# Redesigning a Minibinder for a Bacterial Smr Domain, Mutation by Mutation

The target is an Smr domain-containing protein from bacteria.

Target sequence: MADVSDGRDEPVILPIEDSLDLHAFAPRDIPSVVDEYLRAARQRGLGEVRLIHGRGTGAQRAVVQSLLAAHPLVARFFDAPPERGGWGATVVVLKA

Starting binder, an 83-residue minibinder: SELILIMIKFQLYMSKEKREKYRDRFEELRRLKEEYEKTRDPEILRKIEEIFRELKKAMGPEAVREMEEFKRGRIADLRRKKQ

Co-folded model of the target and the binder:
């Protein structure tokens, strides 16, 4: 842990993860999982999240990005930079 | 479905390191959920619930409390570092 021992006077609330590994879910559940996760992330006040779908043939990436293009909470999305998964993950910027 | 929501909550509240450590448990949950949806066999549901208990134990009580309070309106403070 870099930068440990920083004392700050702040509420005791655990941070939540800003990423979801879609491999944990069956392909047929992906539309509902993406929708539920984005709503949960928005409710938690996250402005940006990352969906991990893998590289493979690109088929799951295409499905996920098609869902994002139509999703009312999504402002924009793009492939993750290489250090965050490259095109095996999609960064999602949520509307304010 | 309620099972999907619970599985999403684990992804939200379980650290990246622990999600990787318990990857096989999440894969088993995926398979069991699919089978339960086809059969509605209560033994499969009991196995799913056993895995949920194992994952909650791995998270620790503070993270479980946050996960269980998820639907209550609250403001997350992301400045807190892990200690």
């Amino acid at each position: 842990m870099a930068d440990v021992s920083d004392g700050r006077d702040e509420p005791v609330i655990l941070p939540i993860e800003d990423s979801l590994d879609l491999h944990a879910f069956a392909p047929r559940d992906i539309p509902s999982v993406v929708d539920e996760y984005l709503r949960a992330a928005r409710q938690r006040g996250l402005g940006e999240v990352r969906l991990i779908h893998g590289r493979g043939t690109g088929a799951q990436r295409a499905v996920v990005q098609s869902l994002l293009a139509a999703h009312p909470l999504v402002a924009r999305f793009f492939d993750a930079p290489p250090e965050r998964g490259g095109w095996g993950a999609t960064v999602v910027v949520l509307k304010a | 479905s309620e099972l999907i929501l619970i599985m999403i909550k684990f992804q939200l509240y379980m650290s990246k390191e622990k999600r990787e450590k318990y990857r096989d448990r999440f894969e088993e949950l995926r398979r069991l959920k699919e089978e339960y949806e086809k059969t509605r066999d209560p033994e499969i549901l009991r196995k799913i619930e056993e895995i949920f208990r194992e994952l909650k134990k791995a998270m620790g009580p503070e993270a479980v409390r946050e996960m269980e309070e998820f639907k209550r309106g609250r403001i997350a403070d992301l400045r807190r570092k892990k200690q």

Every structure and every outcome below is computed, not measured: a structure prediction model scores the interface of each variant, and that score decides how it ranks.

## R30K and A63R

The first step changes two binder residues, R30 on helix 2 and A63 on helix 4, and the pair ranks better than the starting design. R30 lies against the target's A24, F25 and A26. K30 keeps those neighbors, and its side chain adds an H-bond to the backbone of H23. At 63, alanine only grazes L14, while arginine covers it and H-bonds to the backbone of P15. The likely benefit is extra polar contact from long side chains, though the two mutations can't be credited separately. This double mutant becomes the baseline.

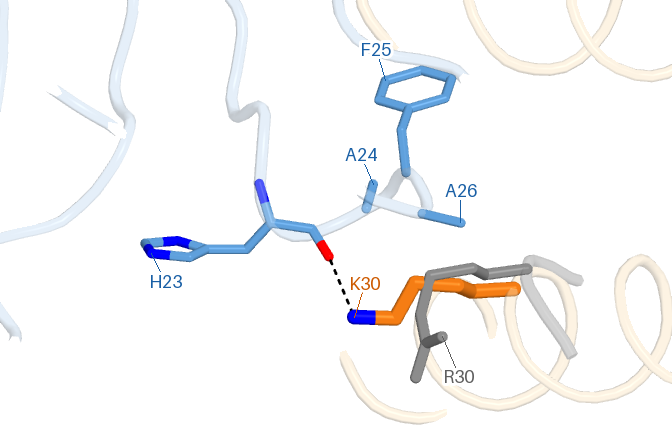
R30K, with the old side chain in gray, the new one in orange and the target's H23, A24, F25 and A26 in blue. The close-ups each come from a single predicted structure, whose polar contacts are dashed; the text follows the consensus of the predictions, so the two can differ.

## R63M and E66W

Both mutations fall on helix 4, facing the target's L14 loop. Together they are far less likely to bind, by the model, and the baseline stays. R63 had covered L14 and H-bonded to the backbone of P15; E66 made only slight contact with V12 and L14. The model can't place the variant reliably, so its new contacts can't be read. Methionine can't replace arginine's polar contacts, which may be part of the problem, but tryptophan arrived at the same time.

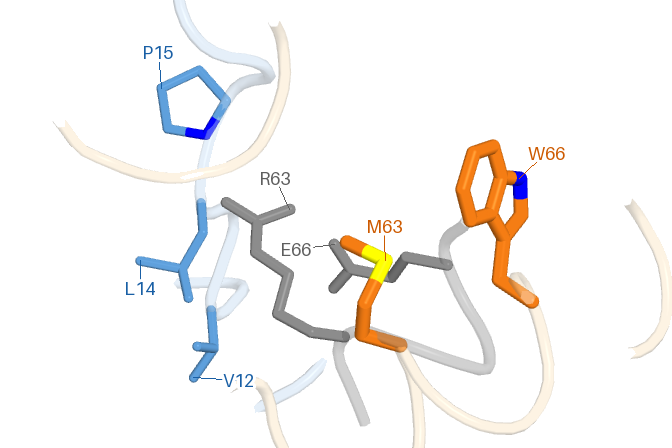
R63M and E66W laid onto the earlier design's pose, near the target's V12, L14 and P15.

## L12M

L12 sits mid-helix 1, and changing it to methionine gives a far better predicted binder. Leucine touches the target's I16 and Y37; methionine gives up I16, keeps Y37 and reaches A40 on the same target helix. The backbone H-bond between position 12 and E17 survives, and K16's backbone regains its own H-bond to E17. Some contacts go, including salt bridges from R19 to E17 and from R74 to E36. Methionine's longer, more flexible side chain may suit this greasy patch better, although the contacts only partly explain so large a gain. L12M joins the baseline.

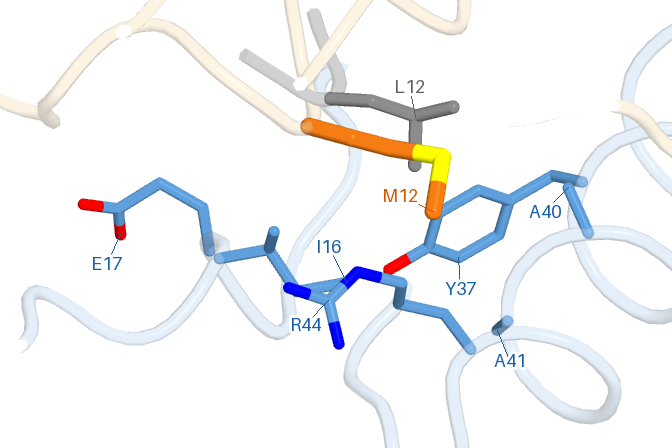
L12M beside the target's I16, E17, Y37, A40, A41 and R44.

## R74M

R74 lies in the binder's C-terminal loop. With methionine there, the variant ranks far worse, and the baseline is unchanged. The arginine has no steady target contact in the baseline, and the variant has no reliable pose to compare. The contacts therefore don't explain the drop; the lost positive charge is only a possible factor.

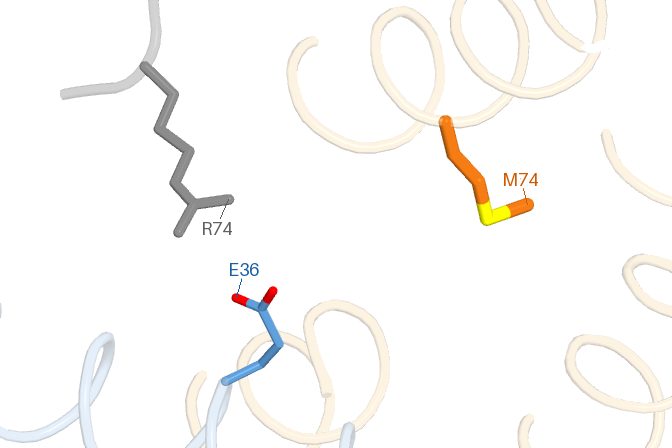
R74M laid onto the earlier design's pose, near the target's E36.

## Y13F

This helix 1 mutation removes a single hydroxyl, and the result is a poorer predicted binder, so the baseline holds. Y13 rests against the target's I16 and H-bonds to R44. F13 still touches I16 and lies against R44, but it can't make that H-bond. The binder's R63 also ends up close to R44, placing two positive charges together. The missing H-bond is the simplest likely reason for the decline.

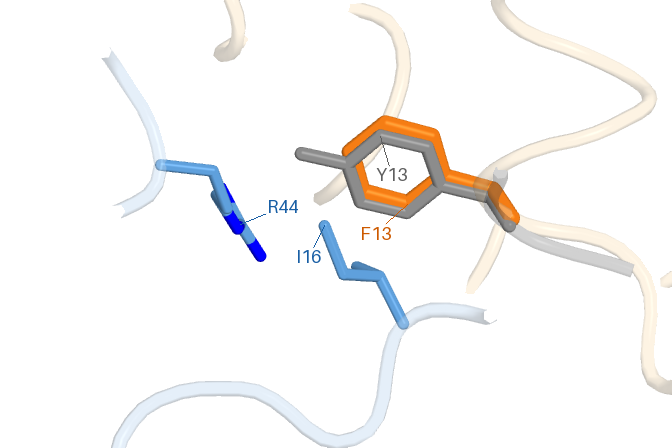
Y13F beside the target's I16 and R44.

## K16R

At the start of helix 2, one positive side chain replaces another, and the model ranks the two designs level. The baseline is kept. K16 H-bonds to E17 through its backbone and sits near the target's R50, an unfavorable pairing of like charges. R16 does both of the same things. Since the charge is unchanged and the H-bond doesn't depend on the side chain, a level result makes sense.

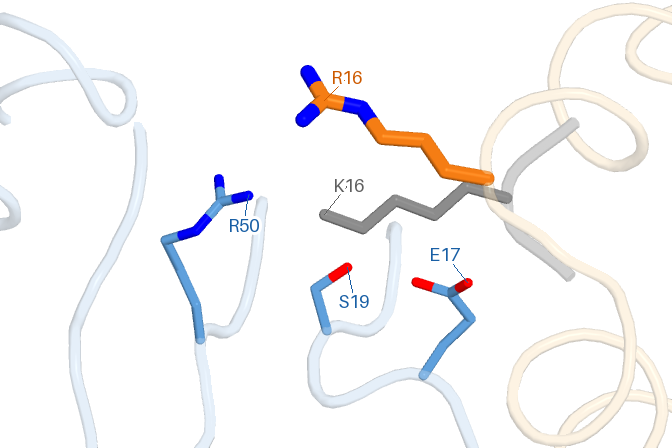
K16R beside the target's E17, S19 and R50.

## K30T

Here the helix 2 lysine from the first step becomes threonine, and the variant ranks worse. The baseline remains in place. K30's side chain H-bonds to the backbone of H23 and lies along A24, F25 and A26. T30 H-bonds to the backbone of A24 instead and touches only A26. Threonine is shorter, so it probably covers too little of this surface.

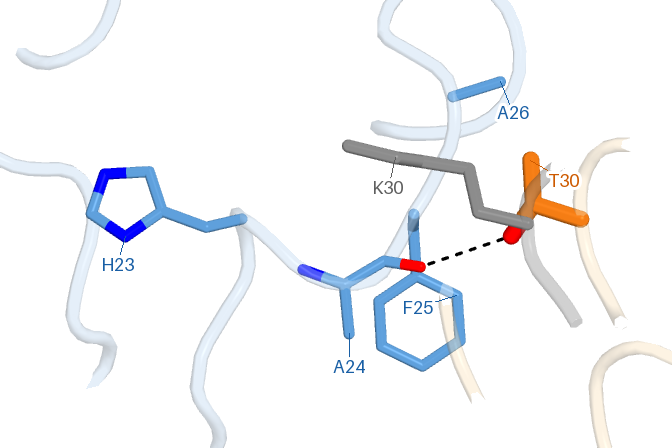
K30T beside the target's H23, A24, F25 and A26.

## F26M and E34Y

Two helix 2 residues change together, and the double mutant is less likely to bind, by the model. The baseline stands. F26 touches the target's A24, whereas M26 has no steady contact. E34 rests against A26, whereas Y34 only brushes R28. Elsewhere, Y13 loses its H-bond to R44, although E66 gains a salt bridge with that same residue. Losing direct contact at both sites is a plausible cause, but the step doesn't show which mutation matters more.

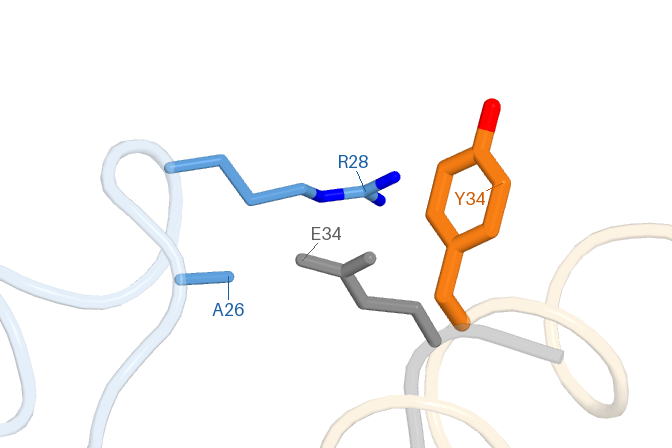
E34Y beside the target's A26 and R28.

## Y13F and K57N

Y13F returns, now with a change on helix 3, and the pair ranks worse than the baseline, which is retained. F13 again keeps I16 and loses the H-bond to R44. Neither K57 nor N57 has a steady target contact. Because Y13F alone also ranks worse, the missing hydroxyl is the likelier source of the loss.

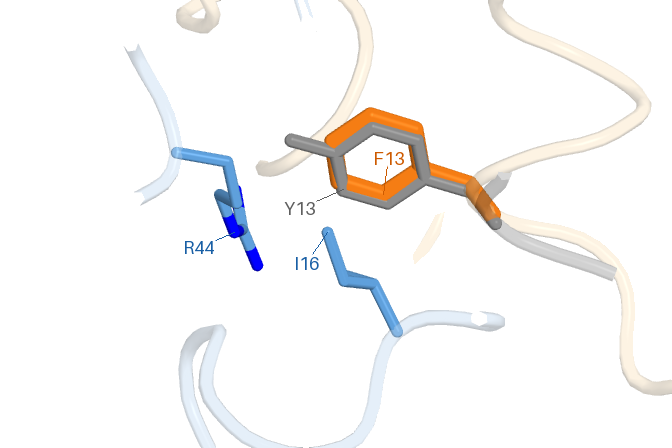
Y13F, from the variant that also carries K57N, beside the target's I16 and R44.

## Y13F and G73E

This time Y13F comes with a mutation in the C-terminal loop. The combination is a poorer predicted binder, and the baseline carries on. At 73, glycine and glutamate alike make only marginal contact with the target's Q43. At 13, the change matches the earlier ones: the ring stays near I16 and R44 without the H-bond. That loss again looks like the simplest explanation.

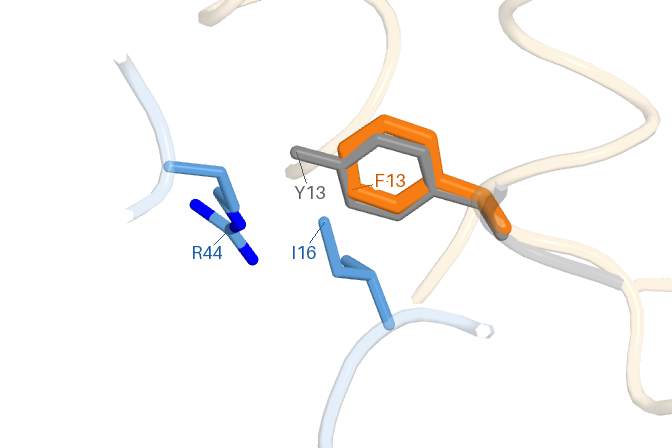
Y13F, from the variant that also carries G73E, beside the target's I16 and R44.

## K33F

K33 projects from helix 2 toward the target helix that carries D29. Replacing it with phenylalanine makes the design rank far worse, leaving the baseline as it was. Lysine forms a salt bridge with D29; phenylalanine finds no steady contact. An uncharged aromatic ring can't answer the aspartate's negative charge, which probably accounts for much of the drop.

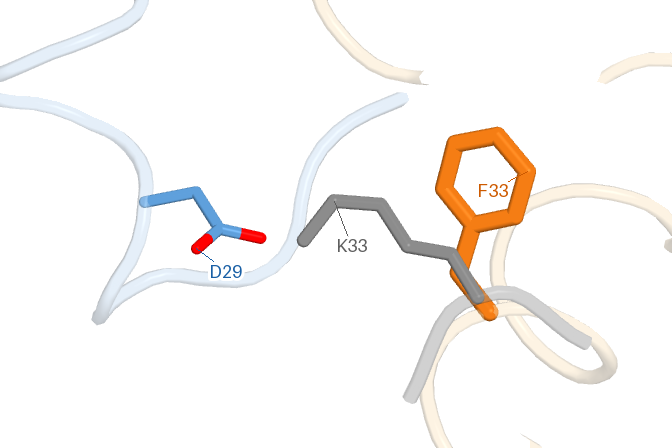
K33F beside the target's D29.

## R63L

The helix 4 arginine becomes leucine in this step, and the variant is far less likely to bind, by the model. The baseline is not replaced. R63's side chain H-bonds to the backbone of L14 and P15 and covers L14. L63 has no steady target contact, and R19 loses its H-bonds to S19 as well. Leucine is shorter and can't H-bond through its side chain, so the loss of R63's contacts is a reasonable explanation.

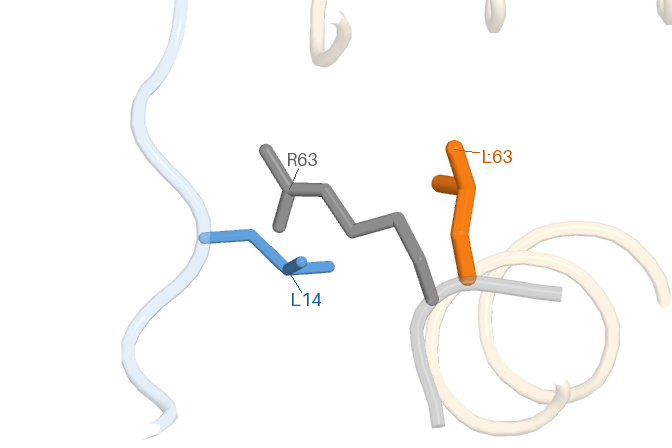
R63L near the target's L14, with the old binder laid onto the new pose.

## K16R and R74M

Two mutations already seen singly are now combined, and the pair ranks far worse. The baseline persists. R16 stays close to R50 but loses the backbone H-bond to E17, while neither R74 nor M74 has a steady target contact. K16R alone ranks level and R74M alone ranks far worse, so R74M is the likelier culprit, though the contacts still don't show why.

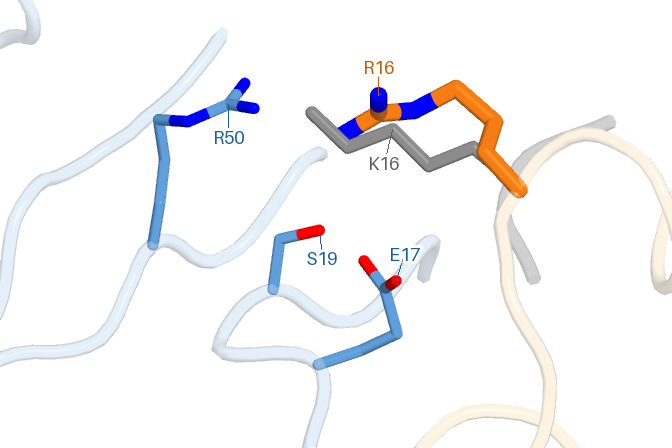
K16R, from the variant that also carries R74M, beside the target's E17, S19 and R50.

## R19M

R19 lies on helix 2, facing E17 and the strand residue S19 of the target. With methionine in its place, the design ranks about level, and the baseline is kept. Arginine touches E17 and H-bonds to both the side chain and backbone of S19; methionine makes no steady contact. Q11 does gain contact with D21. The model seems to place little weight on R19's H-bonds, a reminder that a visible contact isn't always a decisive one.

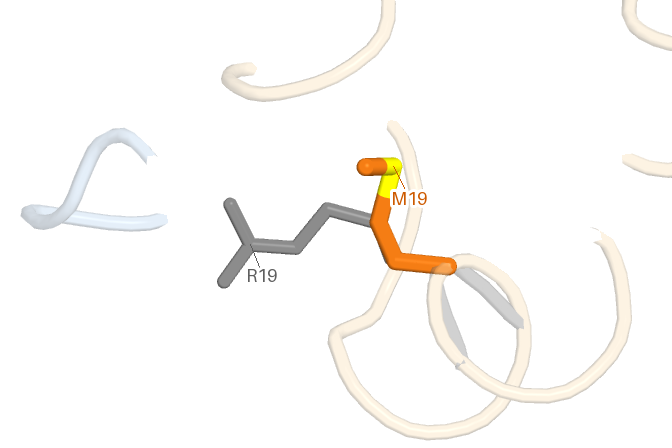
R19M with the old binder laid onto the new pose; no target residue is close enough to be drawn.

## F70Y

F70, in the loop after helix 4, gains a hydroxyl, and the variant ranks far worse. The baseline survives. Phenylalanine lies against the target's A40, Q43 and R44. Tyrosine keeps A40 and H-bonds to E36, but gives up Q43 and R44. K16's backbone H-bond to E17 also disappears. One new H-bond apparently doesn't repay the lost contact, perhaps because the more polar ring fits less well here.

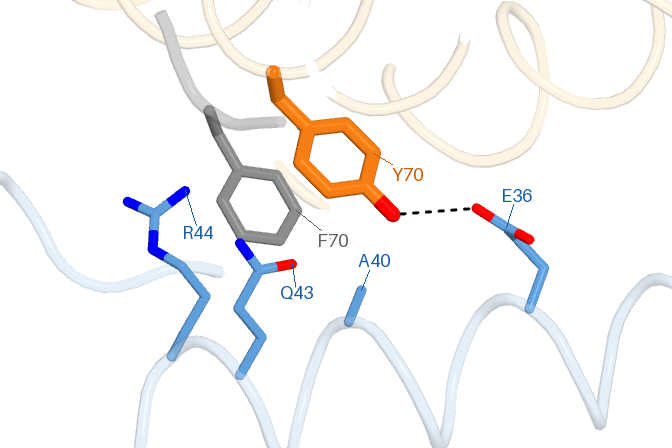
F70Y beside the target's E36, A40, Q43 and R44.

## E37D

On helix 2, one acid replaces another, shorter by one carbon group. By the model, the two designs rank about the same, so the baseline stays. E37 forms a salt bridge with the target's R28 while sitting uncomfortably near D29. D37 loses the salt bridge and remains near D29. The backbone of S1 gains an H-bond to E36, which may offset some of the loss.

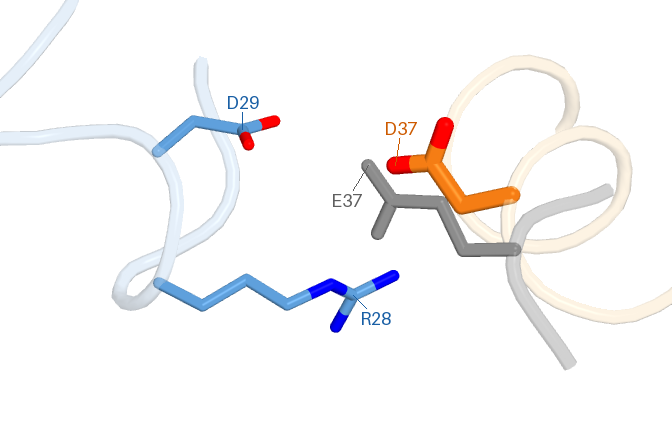
E37D beside the target's R28 and D29.

## Y13D and E27L

Position 13 now takes an acid, alongside a mutation on helix 2. The pair is a far poorer predicted binder, and the baseline is untouched. D13 forms a salt bridge with R44 but no longer covers I16. E27 only skims H23, and L27 has no steady contact. Aspartate suits R44's charge but lacks tyrosine's aromatic bulk, a likely weakness, although E27L may contribute too.

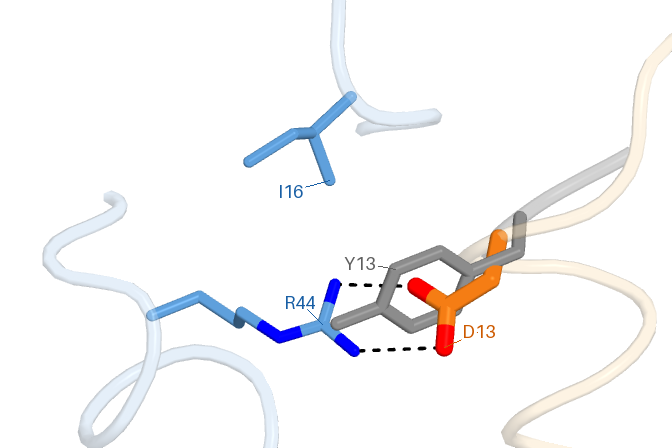
Y13D, from the variant that also carries E27L, beside the target's I16 and R44.

## The best design

The best-ranked design carries L12M, R30K and A63R, and the model ranks it far better than the starting binder.

Final binder: SELILIMIKFQMYMSKEKREKYRDRFEELKRLKEEYEKTRDPEILRKIEEIFRELKKAMGPERVREMEEFKRGRIADLRRKKQ

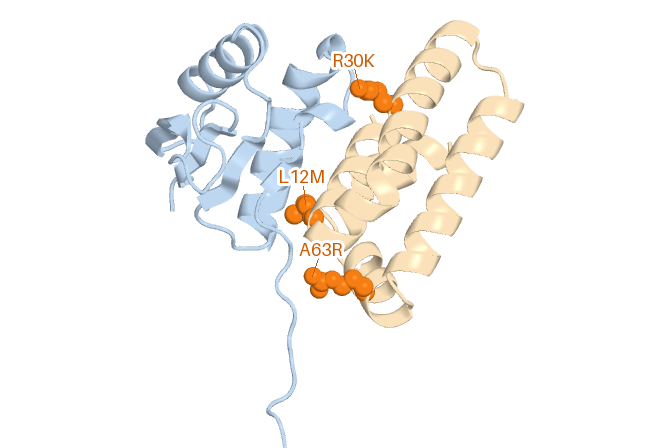
The whole final complex, with the target in pale blue, the binder in pale orange and the side chains that differ from the start as orange spheres.

## What this target wants from a binder

The predictions favor a greasy helix 1 with one well-placed polar group. Methionine at 12 suits Y37 and A40, and tyrosine at 13 combines an aromatic face for I16 with an H-bond to R44. Phenylalanine loses that H-bond, and aspartate loses the cover over I16, though aspartate was tried only alongside E27L.

Around this core, long positive side chains do the most visible work. Lysine at 30 spans H23 to A26 better than threonine, lysine at 33 answers D29, and arginine at 63 holds the backbone of the L14–P15 loop. At 70, plain phenylalanine is favored over tyrosine.

The main things to avoid are greasy replacements at 33 and 63, and methionine at 74, even though the contacts don't explain that last penalty. Positions 16, 19 and 37 tolerate the single swaps tried, so they look like freer places to vary.